# Binding a Gallaecimonas lectin: a minibinder studied variant by variant

Target, a lectin from Gallaecimonas (possibly one domain of it): MKPLVWMMPLVLAACALNPKPQPVTVDGFAKARFGDTLSTLKKAVGKPLYGGSDSAAQCQMLFENPDASQQFGLAFMVENGRFVRLDVDSPGYLSPGGIKVGDPLAKAEQVFAGRSETLPHKYQAGAQLLVVSDPAWQGKKLVFEAGADGLVRSWRLGVMPAVLYMERCG

Starting minibinder, the first parent: SDAYRRALEALPPEVREELWKQREAARRSGGPLTPEARVDIFRSVIAEHGVNRTPEYEAALEAMRRGDWRFRP

Structures and outcomes here are all computed; no binding has been measured.

## Charges along helix 2 and helix 3

What happens when the parent takes two mutations, glutamate 24 to aspartate in helix 2 and arginine 38 to proline in helix 3?

Result: The variant ranks worse, and the parent stays. In the parent, Glu24 forms a salt bridge with the target's Arg168, and Arg38 forms one with the target's Glu167. Neither new side chain is placed reliably. Proline has no charge to offer Glu167, which may be part of the cost.

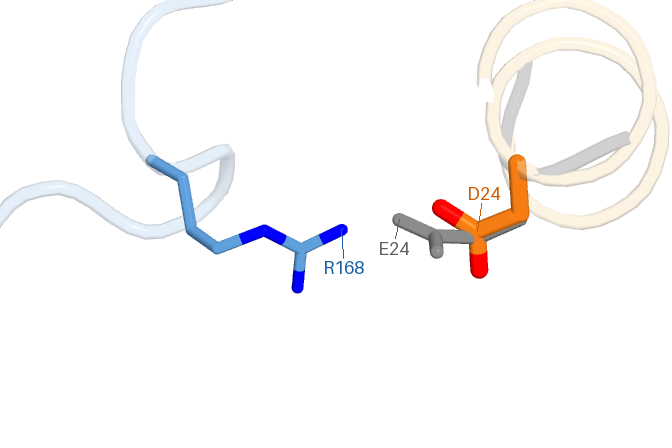
Glutamate 24 to aspartate, with the old side chain in gray, the new one in orange and the target's Arg168 in blue. Dashes in these pictures mark polar contacts in a single prediction; some don't hold up in repeat predictions, and the text doesn't count them.

How does the parent respond to glutamate 24 to phenylalanine in helix 2, together with arginine 70 to glycine in the C-terminal loop?

Result: Predicted affinity decreases, so the parent is kept. Glu24 pairs with the target's Arg168, while Arg70 pairs with the target's Glu79 and lies against its Tyr165. The model gives no trustworthy position for either replacement. Both mutations remove a charge that had an opposite partner, a likely reason for the drop.

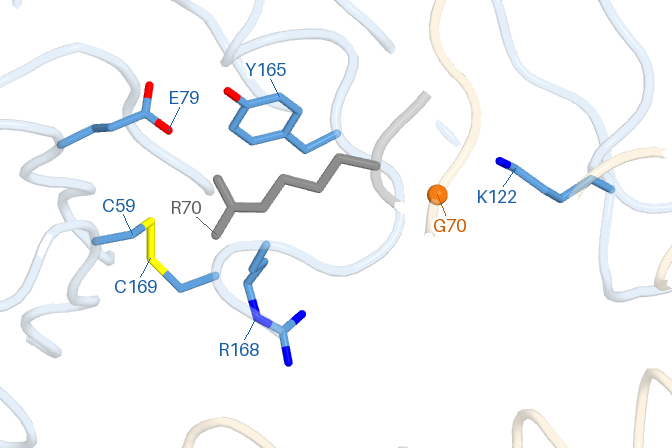
Arginine 70 to glycine, shown with the target's Glu79, Tyr165 and Arg168 among its neighbours.

What if arginine 27 in helix 2 becomes phenylalanine and arginine 38 in helix 3 becomes aspartate?

Result: This variant is predicted to destabilize the complex, and the parent remains. Arg27 does several jobs: it pairs with the target's Glu167, packs on Glu167 and Gly170, and hydrogen-bonds to the backbone of Gly170, despite lying near the like-charged Arg168. Arg38 also pairs with Glu167. The new contacts are unclear, but an aspartate facing Glu167 would probably repel it.

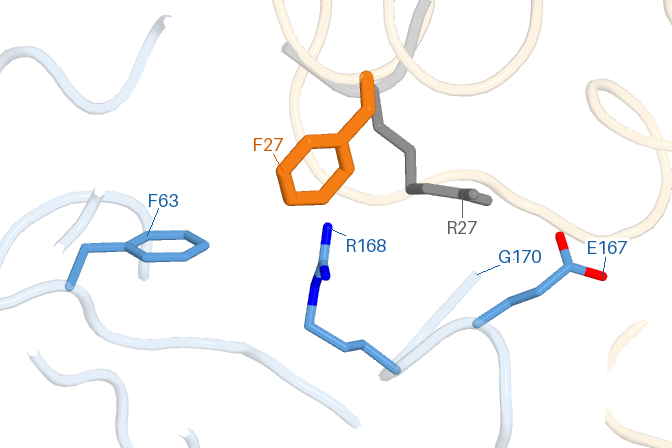
Arginine 27 to phenylalanine, with the target's Glu167, Arg168 and Gly170 drawn.

What follows from tryptophan 20 to lysine in helix 2, combined with leucine 33 to threonine in the loop after it?

Result: The variant scores far below the parent, which stays in place. Trp20 covers the target's His121, Tyr123, Gln124 and Glu167. Leu33 packs on the target's Gly170 and shares a backbone-to-backbone hydrogen bond with it. Neither substitute has a dependable modelled position. Lysine lacks tryptophan's broad aromatic surface, which plausibly matters here, though the two mutations cannot be separated.

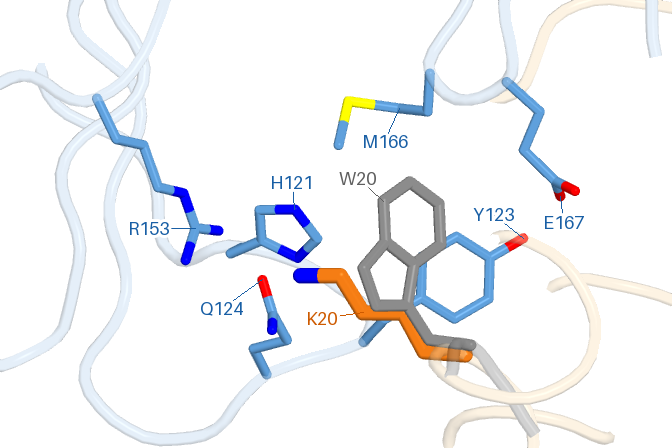
Tryptophan 20 to lysine, with the target's His121, Tyr123, Gln124 and Glu167 among the residues drawn.

## Helix 1, helix 2 and the C-terminal loop

Does the parent gain or lose from leucine 8 to arginine in helix 1 plus arginine 70 to alanine in the C-terminal loop?

Result: The modelled interaction gets weaker; the parent is retained. Leu8 packs on the target's Tyr123, and Arg70 holds its salt bridge with Glu79 while resting on Tyr165. The replacements' contacts cannot be read with confidence. Alanine is small and uncharged, so it cannot replace the Glu79 pairing.

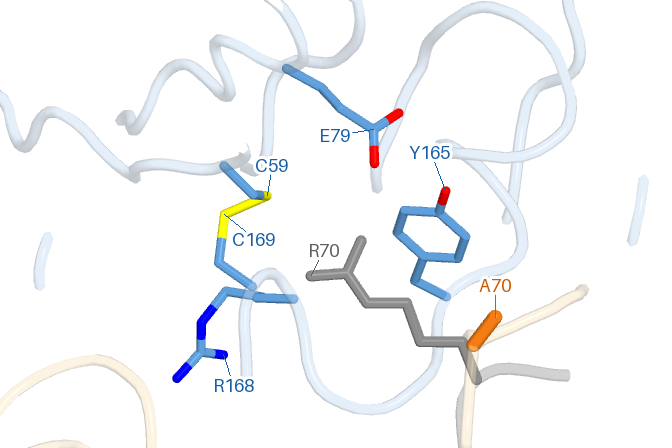
Arginine 70 to alanine, with the target's Glu79 and Tyr165 among the residues drawn.

How does the complex fare with leucine 8 to glutamate in helix 1 and arginine 23 to isoleucine in helix 2?

Result: It ranks worse than the parent, which carries on unchanged. Leu8 gives up its place against the target's Tyr123, and Arg23 gives up a salt bridge with the target's Glu167. No reliable new contacts appear for either. A charged side chain is probably a poor substitute for leucine against an aromatic ring, but the result belongs to the pair.

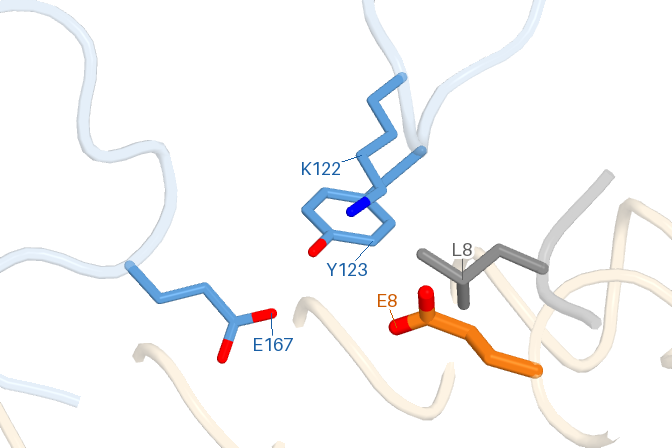
Leucine 8 to glutamate, beside the target's Lys122, Tyr123 and Glu167.

What do glutamate 17 to lysine and arginine 27 to proline, both in helix 2, do to the parent?

Result: Predicted affinity goes down, and the parent stands. Glu17 shares a backbone-to-backbone hydrogen bond with the target's Tyr123 and packs on Gln124. Arg27 contributes its salt bridge with Glu167 and its contacts at Gly170. The new side chains are not settled in the model. Proline is uncharged and tends to disrupt helices, so it is a doubtful stand-in for Arg27.

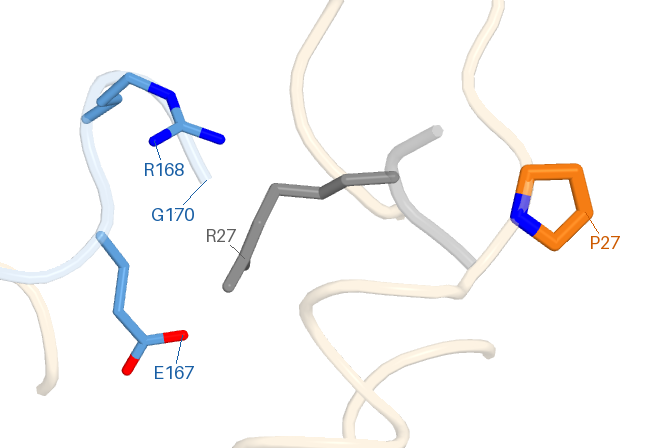
Arginine 27 to proline, with the target's Glu167, Arg168 and Gly170.

## The C-terminal tail and its neighbours

Near the end of the chain, what is the effect of phenylalanine 71 to lysine and proline 73 to lysine?

Result: The variant is predicted to destabilize the complex, leaving the parent as it was. Phe71 packs on the target's Lys122, while Pro73 sits among Leu119, Leu129, Leu164 and Met166. The lysines have no well-defined contacts. Their positive charges likely suit neither Lys122 nor a greasy pocket.

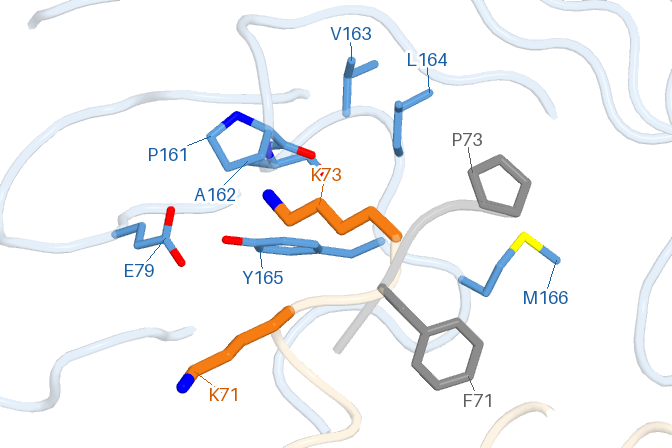
Proline 73 to lysine and phenylalanine 71 to lysine, with the target's Leu164, Tyr165 and Met166 among the residues drawn.

How does the parent take arginine 28 to methionine in helix 2 and arginine 72 to lysine in the tail?

Result: It scores below the parent, which is kept. Arg28 packs on the target's Ser69, and the backbone of residue 72 hydrogen-bonds to Lys122. The new contacts are uncertain. Lysine keeps arginine's charge, and the contacts alone do not explain the loss.

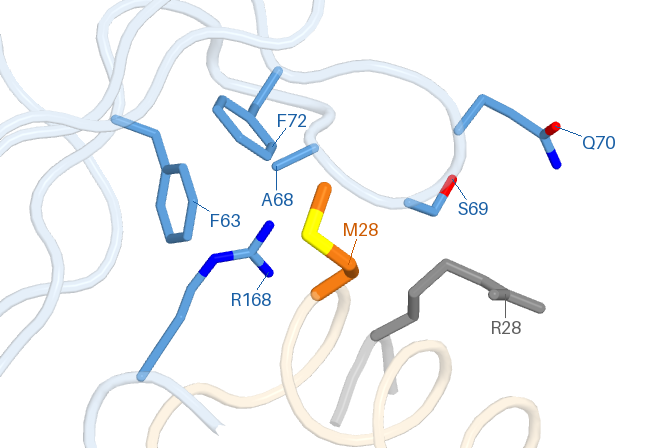
Arginine 28 to methionine, with the target's Ser69, Gln70 and Arg168 among its neighbours.

What comes of leucine 8 to asparagine in helix 1 and arginine 16 to glutamate in helix 2?

Result: The variant ranks worse, so the parent does not change. Leu8 packs on the target's Tyr123, and the side chain of Arg16 hydrogen-bonds to the backbone of Lys122. Neither replacement is confidently positioned. Asparagine is more polar than leucine, which may weaken the packing on Tyr123.

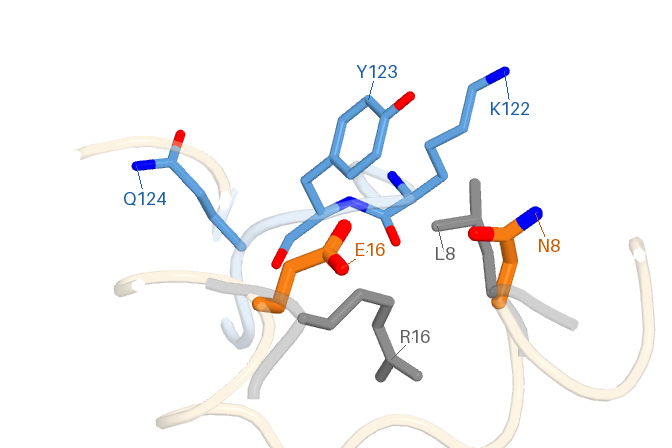
Leucine 8 to asparagine and arginine 16 to glutamate, beside the target's Lys122, Tyr123 and Gln124.

And in the tail, what do phenylalanine 71 to leucine and proline 73 to valine do?

Result: The modelled interaction gets much stronger, and this variant becomes the new parent. Leu71 now packs on the target's Tyr123 and Met166 instead of Lys122, and gains a backbone-to-backbone hydrogen bond with Met166. Val73 keeps its packing on Leu129, Leu164 and Met166, loses Leu119, and gains a backbone-to-backbone bond with Leu164. Elsewhere, Arg23 loses its salt bridge with Glu167. The added backbone bonds, alongside nonpolar side chains, plausibly anchor the tail; the two mutations' shares are unknown.

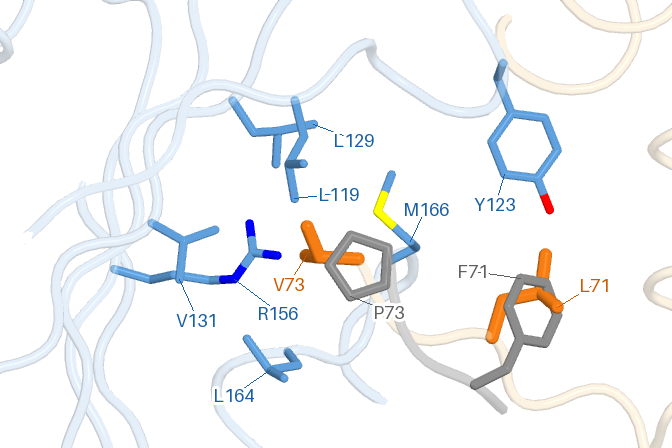
Proline 73 to valine and phenylalanine 71 to leucine, with the target's Tyr123, Leu129, Leu164 and Met166 among the residues drawn.

## Helix 2, the loop after it, and the Lys122 edge

With Leu71 and Val73 in the parent, what do leucine 19 to tryptophan in helix 2 and leucine 33 to arginine in the following loop bring?

Result: The variant ranks worse, and the parent holds. Leu19 has only a slight contact with the target's Tyr123, and Trp19 has no lasting one. Arg33 makes light contact with Gly52, Phe63 and Gly170, but the parent's backbone bond between Leu33 and Gly170 is gone. Trp20 also loses a hydrogen bond to Gln124. The lost bonds may account for the decline.

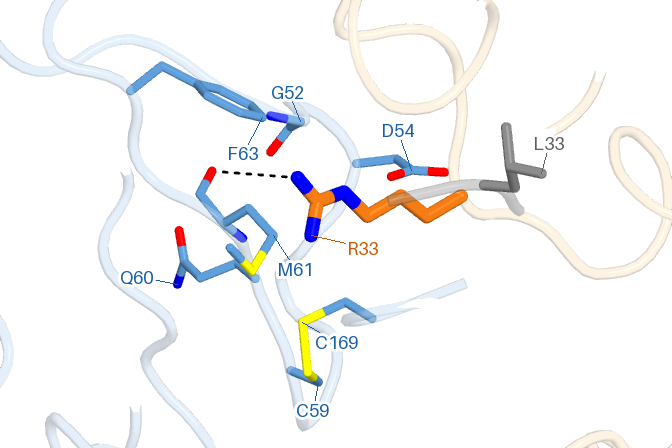
Leucine 33 to arginine, with the target's Gly52, Phe63 and Cys169 among the residues drawn.

What difference do arginine 5 to aspartate in helix 1 and serine 29 to alanine in helix 2 make?

Result: Predicted affinity is essentially unchanged, and the parent stays. Arg5 has no steady contact, whereas Asp5 forms a salt bridge with the target's Lys122, as opposite charges can. Residue 29 touches nothing consistently before or after. Leu8 and Leu71 gain packing on Lys122, but Trp20 loses contact with Met166, so the changes may offset one another.

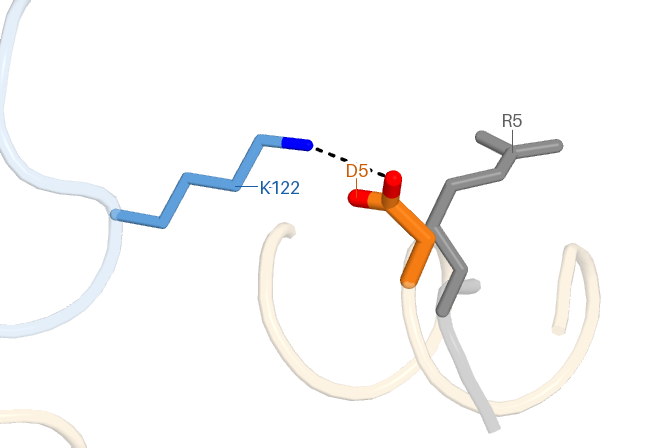
Arginine 5 to aspartate, facing the target's Lys122.

What if arginine 5 to aspartate is paired instead with arginine 72 to proline in the tail?

Result: The variant scores level with the parent, which is not replaced. Asp5 again pairs with the target's Lys122. Arg72 packs on Pro161 and Leu164; Pro72 packs on Leu119, Leu164 and Met166. Meanwhile Leu71 and Trp20 lose packing on Met166, and Val73 loses Leu129. New nonpolar contacts may simply be replacing old ones.

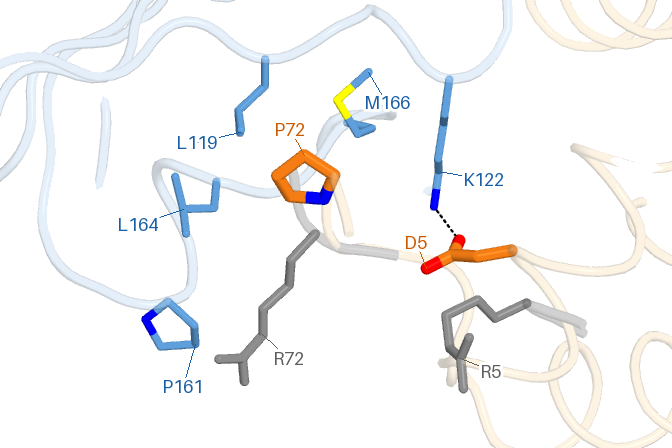
Arginine 72 to proline and arginine 5 to aspartate, with the target's Lys122, Leu164 and Met166 among the residues drawn.

How does the parent respond to arginine 23 to leucine in helix 2 together with arginine 72 to proline?

Result: This variant is predicted to stabilize the complex, and it becomes the parent. Arg23 makes only light contact with the target's Tyr123 and Glu167, while Leu23 packs on Tyr123. Pro72 keeps packing on Leu164, and its backbone hydrogen-bonds to Lys122. Leu19 also gains packing on Tyr123, though Glu24 loses its salt bridge with Arg168. More nonpolar cover over Tyr123 is a plausible reason, but the pair is not separated.

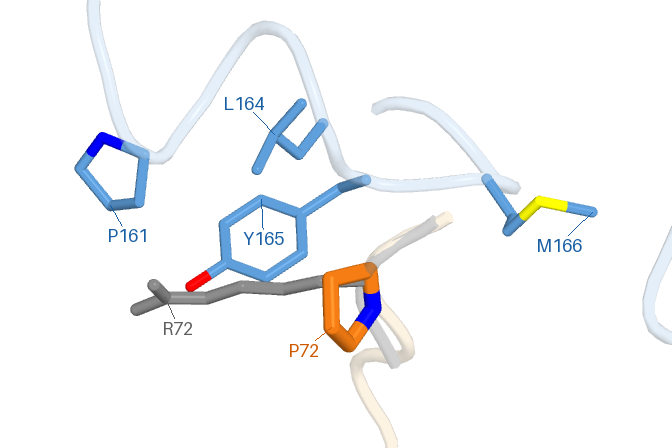
Arginine 72 to proline, with the target's Pro161, Leu164, Tyr165 and Met166.

In this newer parent, what do arginine 5 to aspartate in helix 1 and glutamate 14 to alanine in helix 2 do?

Result: The variant ranks worse, and the parent remains. Asp5 does form a salt bridge with the target's Lys122, where Arg5 had only a faint contact. Residue 14 has no steady contact either way. However, Leu71 loses its packing on Lys122 and Tyr123, and Trp69 loses Cys169. Those losses may outweigh the new charge pair.

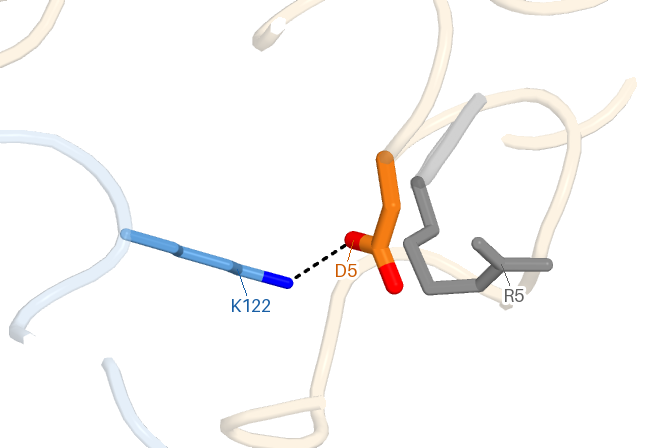
Arginine 5 to aspartate, facing the target's Lys122 in the newer parent.

What is the outcome of leucine 8 to isoleucine in helix 1 and leucine 71 to lysine in the tail?

Result: Predicted affinity decreases sharply, and the parent is kept. Leu8 packs on the target's Lys122 and Tyr123. Leu71 packs on the same two residues and shares a backbone-to-backbone hydrogen bond with Met166. Neither replacement is reliably placed. A lysine beside Lys122 probably adds repulsion, although isoleucine 8 may contribute too.

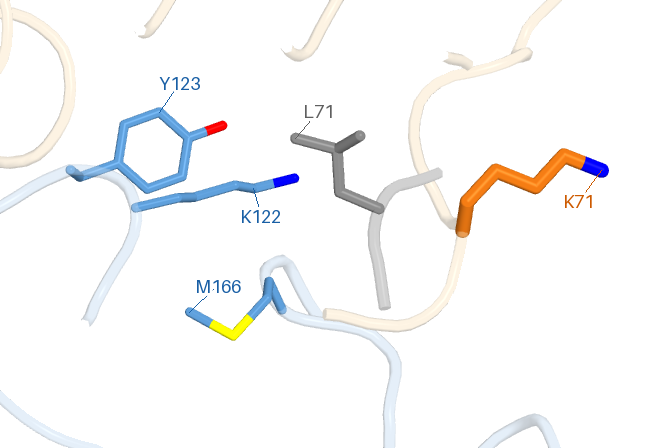
Leucine 71 to lysine, with the target's Lys122, Tyr123 and Met166.

The overall best design carries arginine 23 to leucine, phenylalanine 71 to leucine, arginine 72 to proline and proline 73 to valine, and ranks far above the starting design: SDAYRRALEALPPEVREELWKQLEAARRSGGPLTPEARVDIFRSVIAEHGVNRTPEYEAALEAMRRGDWRLPV

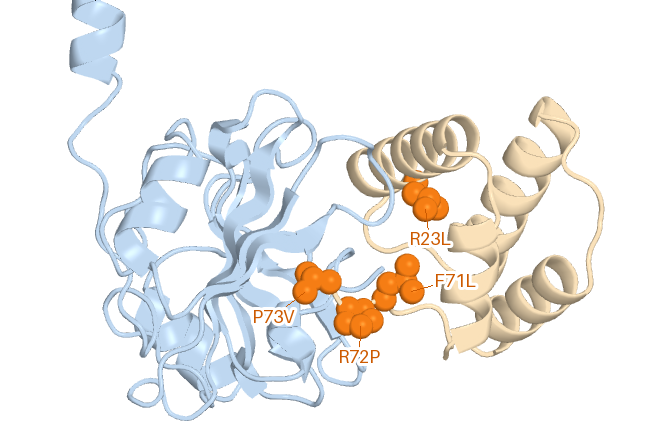
The whole final complex, with the target in pale blue, the binder in pale orange and the side chains that differ from the start as orange spheres.

## What this target wants from a binder

The predictions favor a nonpolar surface over the target's Tyr123, supplied by Leu8, Leu19, Trp20, Leu23 and Leu71. At position 8, arginine, glutamate and asparagine all appear in worse variants, as does isoleucine, always with a second mutation. Trp20 and Leu33 look worth keeping, though their evidence is also shared.

The tail favors leucine at 71 and valine at 73, nonpolar residues that also make backbone hydrogen bonds with Met166 and Leu164. Lysine at either position is best avoided. Proline at 72 is neutral in one pairing and part of a gain in another.

Positive charge suits positions 27 and 38, near Glu167, and position 70, near Glu79; every replacement tried there belongs to a worse variant. Arg23 seems dispensable, since leucine serves in the best design. A new salt bridge is no guarantee: Asp5 pairs with Lys122 each time, yet never accompanies a gain. The predictions favor preserving the packing and backbone bonds before adding charge at the edge.